# Mutation by mutation: a minibinder against PyrR

The target was the bifunctional protein PyrR from Ferrimicrobium.

Target sequence: MARSSTVLDEAEVERMIARMAHEILERLQRVQSLKSNPLSVIGIRSGGVWLGRRLCERLVEYAKLEIAFSEVSISSFRDDRPRTAVVDAVGIDQRLPVEQGVVILVDDVIQSGRTARAALEAILSSYRPELIQLAVLVDRGHRELPICPDYVGKNLPSALSEYVAVTPHGVTIHRA

Starting minibinder sequence: MEYEKLSENLYRVTLRDKNGKEKRIKVYINRNQPYIRFDSKELRKQFPFDEVIDRGFEAIEQIRRERQ

A model of the two together, with the target as the first chain:
Amino acid sequence: MARSSTVLDEAEVERMIARMAHEILERLQRVQSLKSNPLSVIGIRSGGVWLGRRLCERLVEYAKLEIAFSEVSISSFRDDRPRTAVVDAVGIDQRLPVEQGVVILVDDVIQSGRTARAALEAILSSYRPELIQLAVLVDRGHRELPICPDYVGKNLPSALSEYVAVTPHGVTIHRA
Amino acid sequence: MEYEKLSENLYRVTLRDKNGKEKRIKVYINRNQPYIRFDSKELRKQFPFDEVIDRGFEAIEQIRRERQ
Repeated sequence: MARSSTVLDEAEVERMIARMAHEILERLQRVQSLKSNPLSVIGIRSGGVWLGRRLCERLVEYAKLEIAFSEVSISSFRDDRPRTAVVDAVGIDQRLPVEQGVVILVDDVIQSGRTARAALEAILSSYRPELIQLAVLVDRGHRELPICPDYVGKNLPSALSEYVAVTPHGVTIHRA
Repeated sequence: MEYEKLSENLYRVTLRDKNGKEKRIKVYINRNQPYIRFDSKELRKQFPFDEVIDRGFEAIEQIRRERQ
């Protein structure tokens, strides 16, 4: 009856988040703009928000630099109308935290890459960060765009017919 | 929630713990991308992390309403 299997339990998810936080800091240790600008963590609503918070918490614990957190909605860039909140212009005399710093864009799962692409568009419509990197807990494959995460918790090849549930409490695969 | 304006888009927000001790965070509010800034050492000692985030966004919403 039930056709599910646990891929990661909660403790394993937490260990993967901790590992990704260390990898981020190791790769970014020579980025000069982070001396005067925060490292910004941006969670993609909705699945990337909880992961973004956990990743941010680890970065705050480990780092000697300023960390910032926010969220991004992609509904305006996927479906229909532009939203005013994502297209506001910033003048040359006003500096936003992400214009001169690094953004870590966070989602729970990557598949086609279309969600990541929409989030990049939302960010770049308003800001010019020096660098954007992508972190996901699960990469299940099936890419439709040339987008590759910079940090991956677990590579989890799965059939399109399988449902992959990613939560703070674990990762499970459900087979039809 | 108590806050003070530091500059055009930057505010300091005061949080209080169960013992009445104060902790301050910074929130940045522009039209497109609000965010919360952390002092990693002090924050970890006084508040659950999710509480700081939730109260930070609550403060952002309050400040936005009062700017209108």

Nothing here was measured: every structure and outcome was a computed prediction.

## Variant 1: p.Asn32Asp/p.Arg44Asn

The predicted binding call for p.Asn32Asp/p.Arg44Asn was a loss. Binder Asn32, on strand 4, had hydrogen-bonded to target Ser126, while Arg44, on the binder's first helix, had rested against target Glu61 and hydrogen-bonded to its backbone. The variant could not be placed reliably, so its contacts were unknown. The starting design remained the current lead.

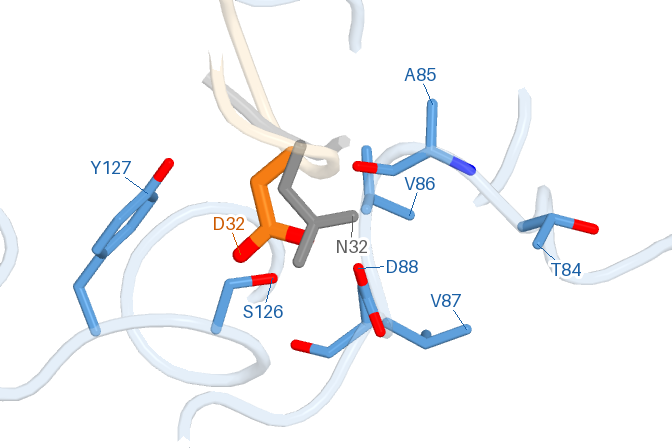
p.Asn32Asp overlaid on the earlier pose, with the old side chain gray, the new one orange, and target residues including Asp88 and Ser126 blue. Throughout, dashed lines are the polar contacts of just the one model drawn; some don't hold up in repeat predictions, and the text doesn't count them.

## Variant 2: p.Tyr28Ser/p.Ile53Arg

As I read the prediction, p.Tyr28Ser/p.Ile53Arg was a large loss for binding. Binder Tyr28, on strand 3, had no lasting target contact, but Ile53, on helix 2, had nestled against target Arg53 and Phe69. No dependable pose emerged. A positive charge beside the target's arginine was a plausible cause, although removing the tyrosine might also have unsettled the binder's fold.

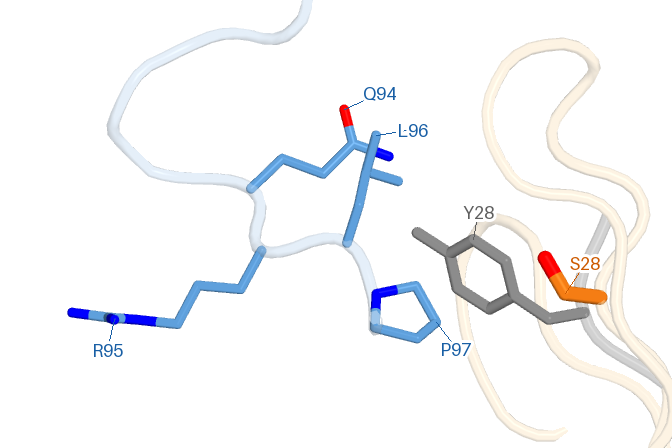
p.Tyr28Ser overlaid on the earlier pose, near target Gln94, Arg95, Leu96 and Pro97.

## Variant 3: p.Arg37Lys

For p.Arg37Lys, predicted affinity stayed about level with the current lead. Lysine kept this binder loop's salt bridge to target Glu66 and also lay against that residue, suggesting that either positive side chain served. Elsewhere, binder Gln33 reached target Val72, while binder Arg44 lost its packing with target Glu61 and binder Asp50 its salt bridge to target Arg54. The variant was not kept.

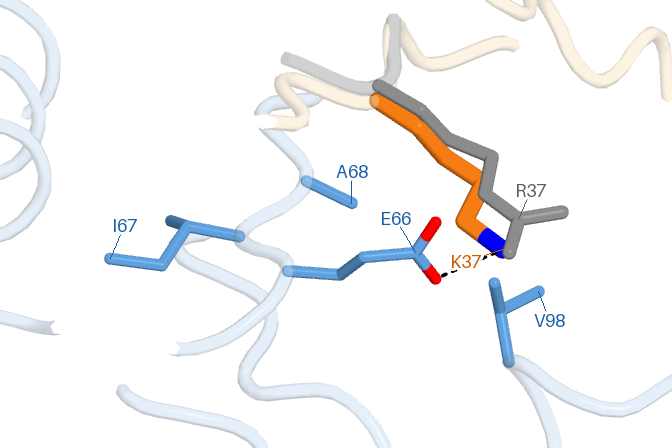
p.Arg37Lys with target Glu66, Ile67, Ala68 and Val98.

## Variant 4: p.Arg44Asn

On its own, p.Arg44Asn was expected to leave the binder holding the target less tightly. Arginine had reached from helix 1 to target Glu61, whereas the shorter asparagine found no consistent partner. The pose moved: binder Tyr35 met target Leu96, but binder Phe38 and Phe57 lost target Cys56 and Glu71, respectively. Arginine's reach apparently helped steady the starting arrangement, and it was retained.

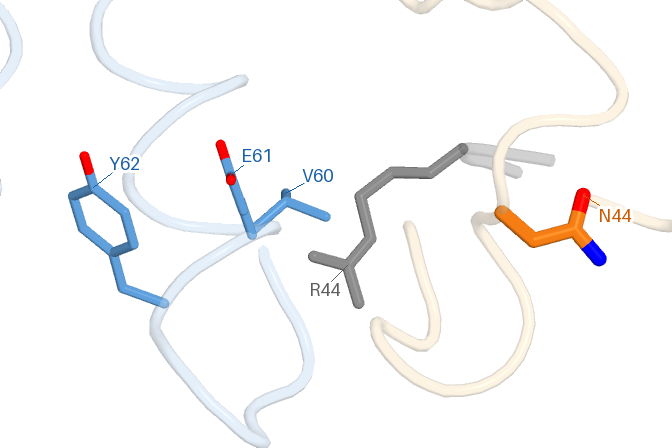
p.Arg44Asn with target Val60, Glu61 and Tyr62.

## Variant 5: p.Asn9Ser

The p.Asn9Ser variant was predicted to bind roughly on par with the current lead. Asn9, in a binder loop, had made no regular contact, and serine added a hydrogen bond to target Asp93. Such a bond may do little more than replace one with water. The mutation was not carried forward.

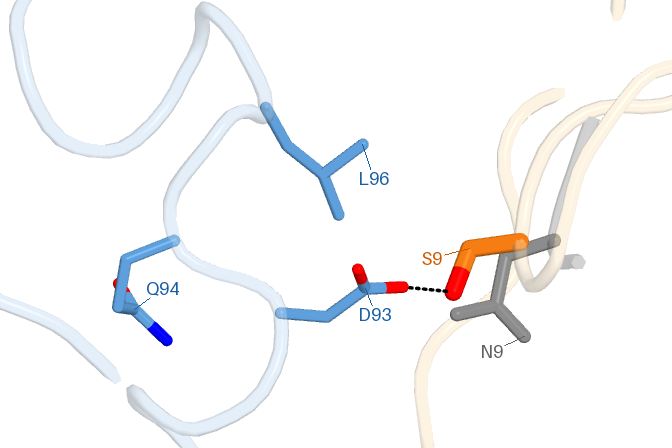
p.Asn9Ser with target Asp93, Gln94 and Leu96.

## Variant 6: p.Tyr28Asp/p.Phe49Asn/p.Phe57Arg

Together, p.Tyr28Asp/p.Phe49Asn/p.Phe57Arg strongly disfavored modelled binding. On the binder's helix 2, Phe49 had covered target Arg53, Cys56 and Glu57, and Phe57 had lain against target Phe69 and Glu71. The variant had no trustworthy placement. Polar replacements probably stripped away useful packing, but their effects could not be separated from each other or from the new charge at binder position 28.

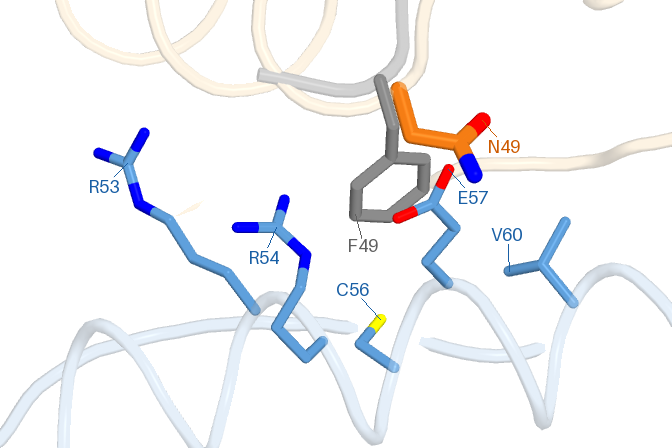
p.Phe49Asn overlaid on the earlier pose, near target Arg53, Cys56, Glu57 and Val60.

## Variant 7: p.Asp54His

The computed call for p.Asp54His was a large loss of binding. Asp54, on the binder's helix 2, had formed a salt bridge with target Arg53. With histidine, which is bulkier and mostly neutral, the complex could not be modelled with confidence. Because this mutation came alone, it pointed directly to the aspartate's importance, most likely as a charge partner.

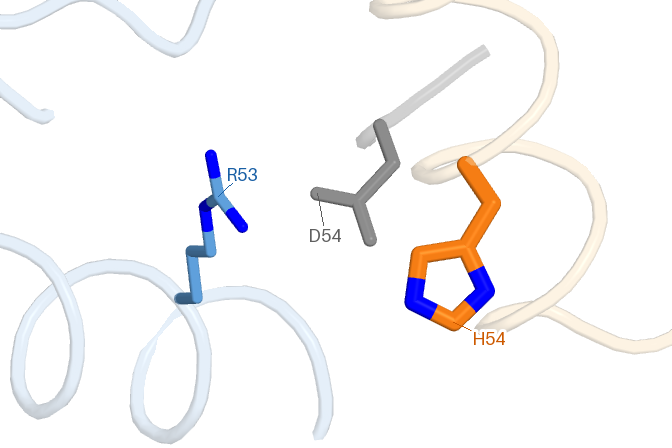
p.Asp54His with target Arg53.

## Variant 8: p.Phe38Tyr

By my reading, p.Phe38Tyr was a large gain for predicted binding. Phe38, in the binder loop after strand 4, had contacted target Cys56, Val60 and Phe69 and shared a backbone hydrogen bond with target Ile67. Tyrosine instead lay against target Glu61, perhaps because its hydroxyl suited the mostly nonpolar site poorly.

The binder also shifted. Its Asn9 gained a hydrogen bond to target Asp93, its Asn30 a backbone bond to target Gly91, and its Arg31 a salt bridge to target Glu99. Binder Tyr35 left target Ser70, and binder Arg37 lost its salt bridge to target Glu66. The backbone bond with target Phe69 passed from binder Ile36 to Pro34, suggesting that strand 4 had slid along its partner. The benefit may have come from this whole rearrangement. The variant became the current lead.

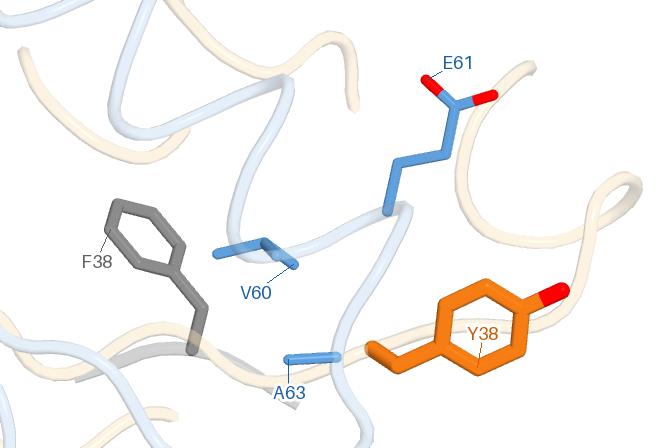
p.Phe38Tyr with target Val60, Glu61 and Ala63, the old binder overlaid on the new pose.

## Variant 9: p.Asn32Glu/p.Pro34Val/p.Arg37Lys

For p.Asn32Glu/p.Pro34Val/p.Arg37Lys, predicted affinity rose relative to the current lead. Binder position 32 exchanged contact with target Ala89 for a light brush with target Arg45, Phe69 and Ser70. Binder Val34 kept the backbone bond to target Phe69, and binder Lys37 touched target Leu65 as well as Glu66.

Valine suits a strand better than proline, which might have helped, but no mutation was isolated in this pose. The contacts explained little: those with target Asp93 and Gly91 were lost, binder Gln33 left target Ala68, and binder Asp50 approached the like-charged target Glu57. All three mutations were carried forward.

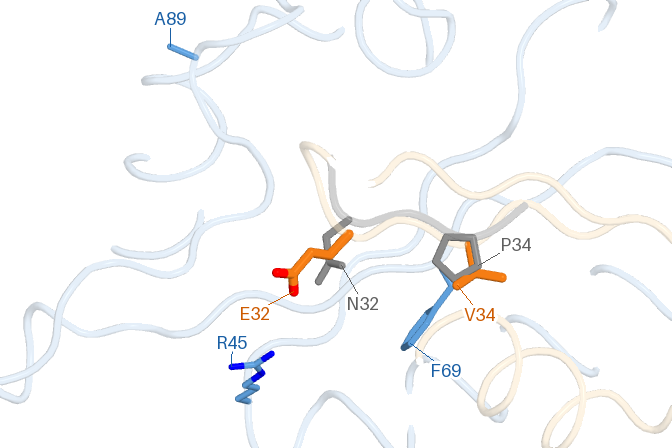
p.Asn32Glu/p.Pro34Val with target Arg45, Phe69 and Ala89.

## Variant 10: p.Val34Ser/p.Phe49Tyr

The p.Val34Ser/p.Phe49Tyr pair was expected to leave the binder attached far less tightly. Binder Val34 had paired with the backbone of target Phe69, and binder Phe49 had sat against target Arg53, Cys56, Glu57 and Val60. The new pose was uncertain. Serine might have loosened the strand, or tyrosine's hydroxyl might have crowded the target helix. Neither was kept.

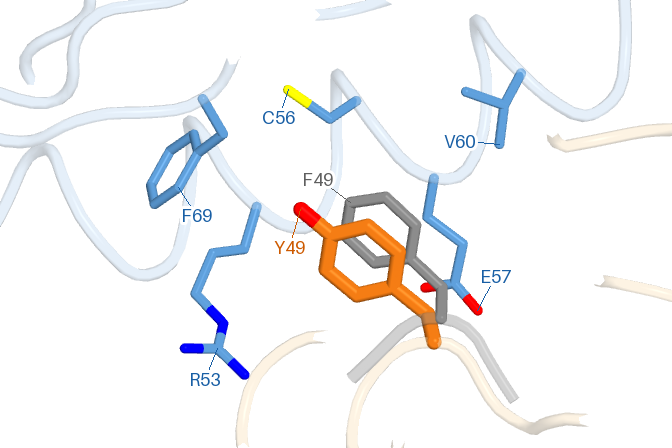
p.Phe49Tyr overlaid on the earlier pose, near target Arg53, Cys56, Glu57, Val60 and Phe69.

## Variant 11: p.Asn9Tyr/p.Arg31Pro/p.Lys37Gln

The p.Asn9Tyr/p.Arg31Pro/p.Lys37Gln variant was predicted to bind much more weakly than the current lead. Among these binder loop residues, Asn9 had lacked a stable partner, Arg31 had bridged to target Glu99 and leaned on target Tyr127, and Lys37 had touched target Leu65 and Glu66. No reliable complex resulted. Proline's rigidity and the removal of positive charges were both possible causes.

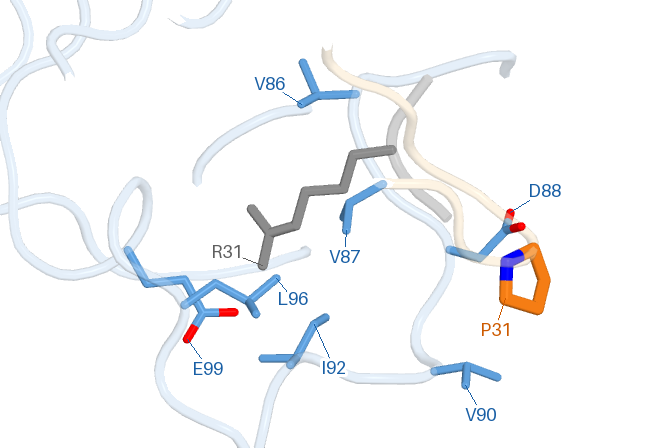
p.Arg31Pro overlaid on the earlier pose, near target Asp88, Ile92, Leu96 and Glu99.

## Variant 12: p.Arg31Leu/p.Glu32Thr/p.Phe49Asn

Within the binding region, p.Arg31Leu/p.Glu32Thr/p.Phe49Asn heavily disfavored predicted binding. The mutations removed the charge facing target Glu99, altered a lightly engaged strand residue, and took away the ring covering target Cys56 and Val60. The binder's position was left unresolved. Every variant that replaced binder Phe49 had fared badly, making it a suspect, though it was never changed alone.

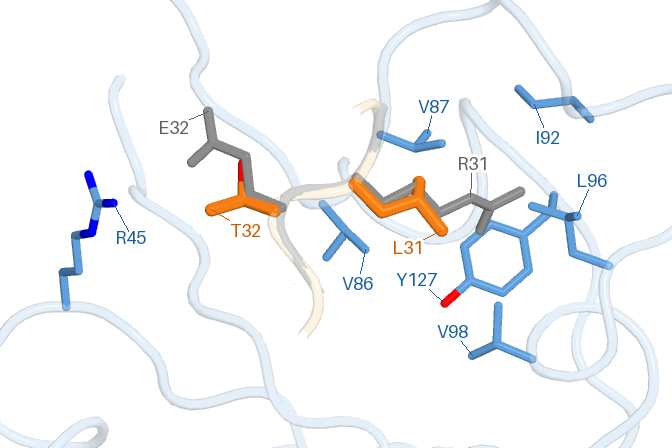
p.Arg31Leu/p.Glu32Thr overlaid on the earlier pose, near target Arg45, Ile92, Leu96 and Tyr127.

## Variant 13: p.Asn9Tyr/p.Val34Ile

The modelled binding call for p.Asn9Tyr/p.Val34Ile was a gain. Binder Tyr9, like the asparagine before it, made no persistent contact, and binder Ile34 preserved the backbone bond with target Phe69. Binder Phe57 gained contact with target Glu71, while a backbone hydrogen bond between binder Asp50 and target Arg53 disappeared. Isoleucine adds nonpolar bulk while still favoring a strand, but the contacts did not reveal which mutation helped. Both entered the current lead.

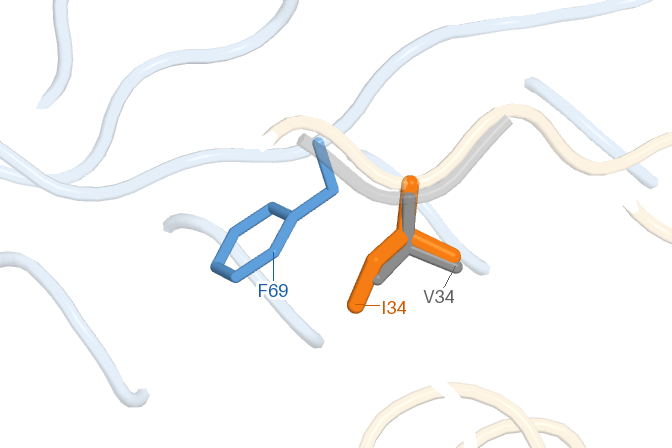
p.Val34Ile with target Phe69.

## Variant 14: p.Arg31Ser

As I saw it, p.Arg31Ser was close to a non-event for predicted binding. Binder Arg31 had by now only rested against target Tyr127, and serine merely grazed that residue and target Ser70, Ile92 and Leu96. Binder Arg44 gained packing and a salt bridge with target Glu61, possibly compensating. The current lead stood.

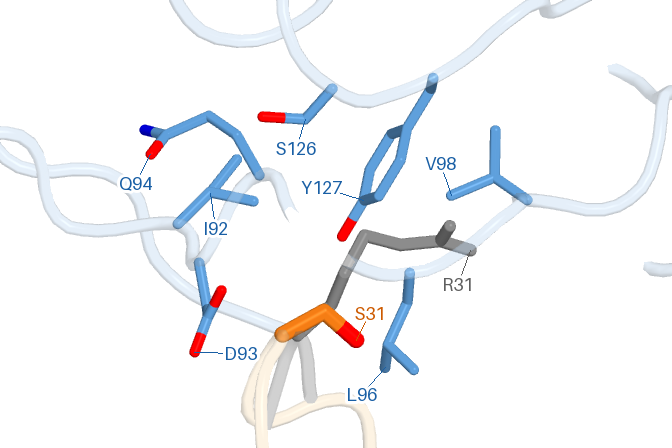
p.Arg31Ser with target Ile92, Leu96, Ser126 and Tyr127.

## Variant 15: p.Lys26His/p.Arg31Tyr/p.Ile34Met

For p.Lys26His/p.Arg31Tyr/p.Ile34Met, computed affinity fell sharply. In a shifted pose, binder position 26, on strand 3, traded its salt bridge with target Glu66 for contact with target Ile92. Binder Tyr31 met target Arg81 and Leu96 instead of Tyr127, binder Met34 lacked the backbone bond to target Phe69, and binder Lys37 left target Leu65. The new packing apparently could not replace the lost charge and strand pairing.

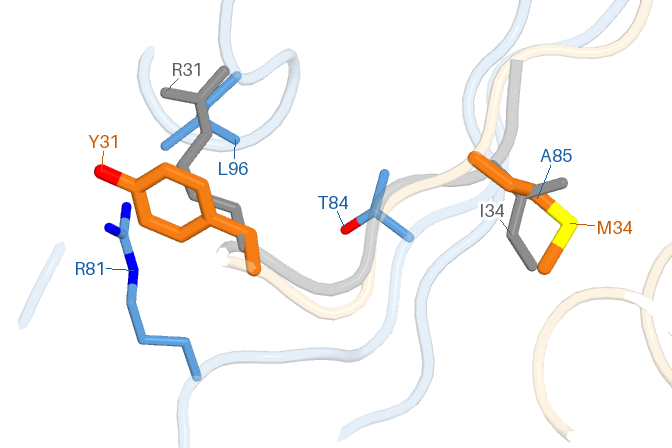
p.Arg31Tyr/p.Ile34Met with target Arg81, Thr84, Ala85 and Leu96, the old binder overlaid on the new pose.

## Variant 16: p.Arg31Leu/p.Lys37Tyr

The p.Arg31Leu/p.Lys37Tyr pair was expected to leave the binder holding on about as tightly. Binder Leu31 maintained the contact with target Tyr127, and binder Tyr37 lay along target Lys64 as well as Leu65 and Glu66. Packing thus seemed sufficient at these two loop positions, even without positive charge. The variant was not adopted.

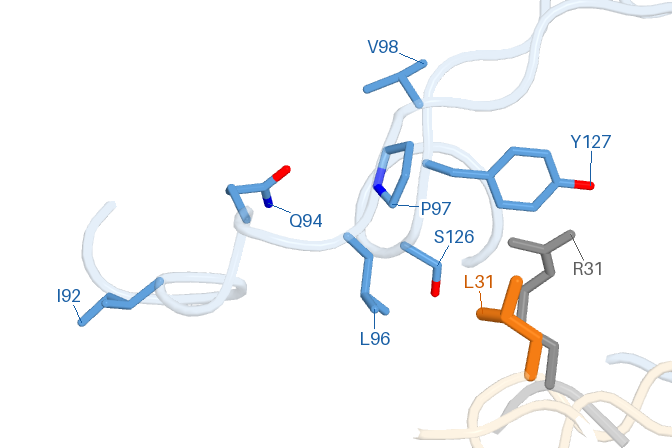
p.Arg31Leu with target Ile92, Leu96, Val98 and Tyr127.

## Variant 17: p.Arg31Pro/p.Lys37Arg

The p.Arg31Pro/p.Lys37Arg variant was predicted to show far weaker binding than the current lead. With no credible pose, the fate of the contacts with target Tyr127, Leu65 and Glu66 was unknown. Binder position 31 had tolerated serine and leucine, and arginine had served at position 37 before, so proline's constraint on the backbone was the likelier cause, though it was not isolated.

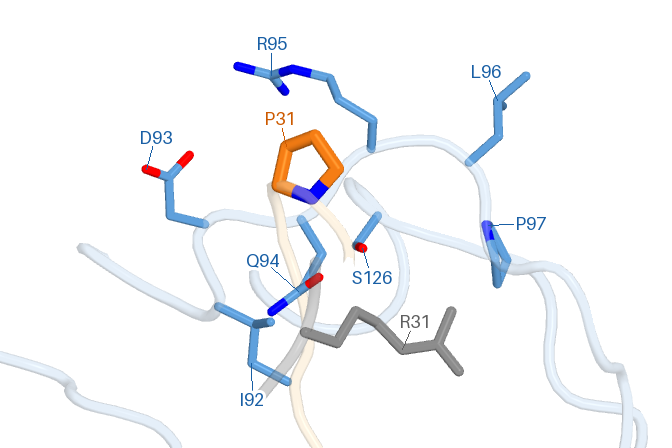
p.Arg31Pro overlaid on the earlier pose, near target Ile92, Gln94, Leu96 and Ser126.

## The final design

The best design was variant 13, predicted to bind far better than the start, from which it differed by p.Asn9Tyr/p.Asn32Glu/p.Pro34Ile/p.Arg37Lys/p.Phe38Tyr.

Final sequence: MEYEKLSEYLYRVTLRDKNGKEKRIKVYINREQIYIKYDSKELRKQFPFDEVIDRGFEAIEQIRRERQ

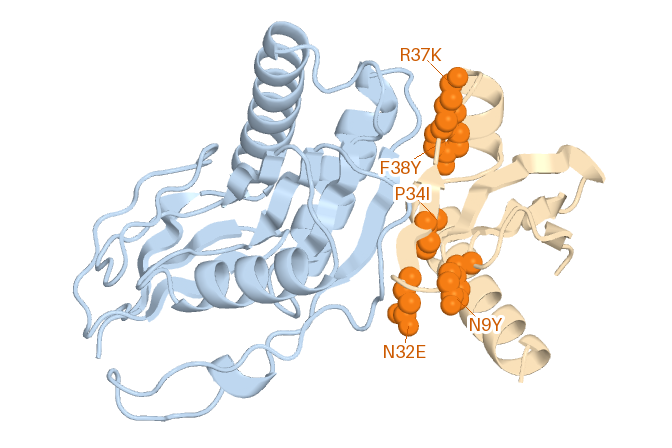
The final complex, with the target pale blue, the binder pale orange, and side chains that differ from the start as orange spheres.

## What this target wanted from a binder

The predictions favored a binder strand paired with the target's, with binder Ile34 and Ile36 bonded to the backbones of target Phe69 and Ile67. Valine and isoleucine at position 34 both appeared in improved variants. Nearby, binder Lys26 formed a salt bridge with target Glu66, and binder Tyr35 covered target Pro38, Glu66 and Ala68. Binder Tyr38, which ended up against target Val60, was the only change that brought a gain alone.

On helix 2, the favored designs kept nonpolar Phe49, Ile53 and Phe57 over the surface around target Cys56 and Phe69, with acidic Asp50 and Asp54 facing the target's Arg53 and Arg54 patch. Binder positions 31 and 37 were more permissive, accepting some uncharged side chains.

The predictions argued against histidine in place of binder Asp54 and, in the starting pose, asparagine in place of binder Arg44. Less certainly, since these changes came in combinations, they disfavored replacing binder Phe49 or Lys26, arginine at binder position 53 or 57, serine or methionine at 34, and proline at 31.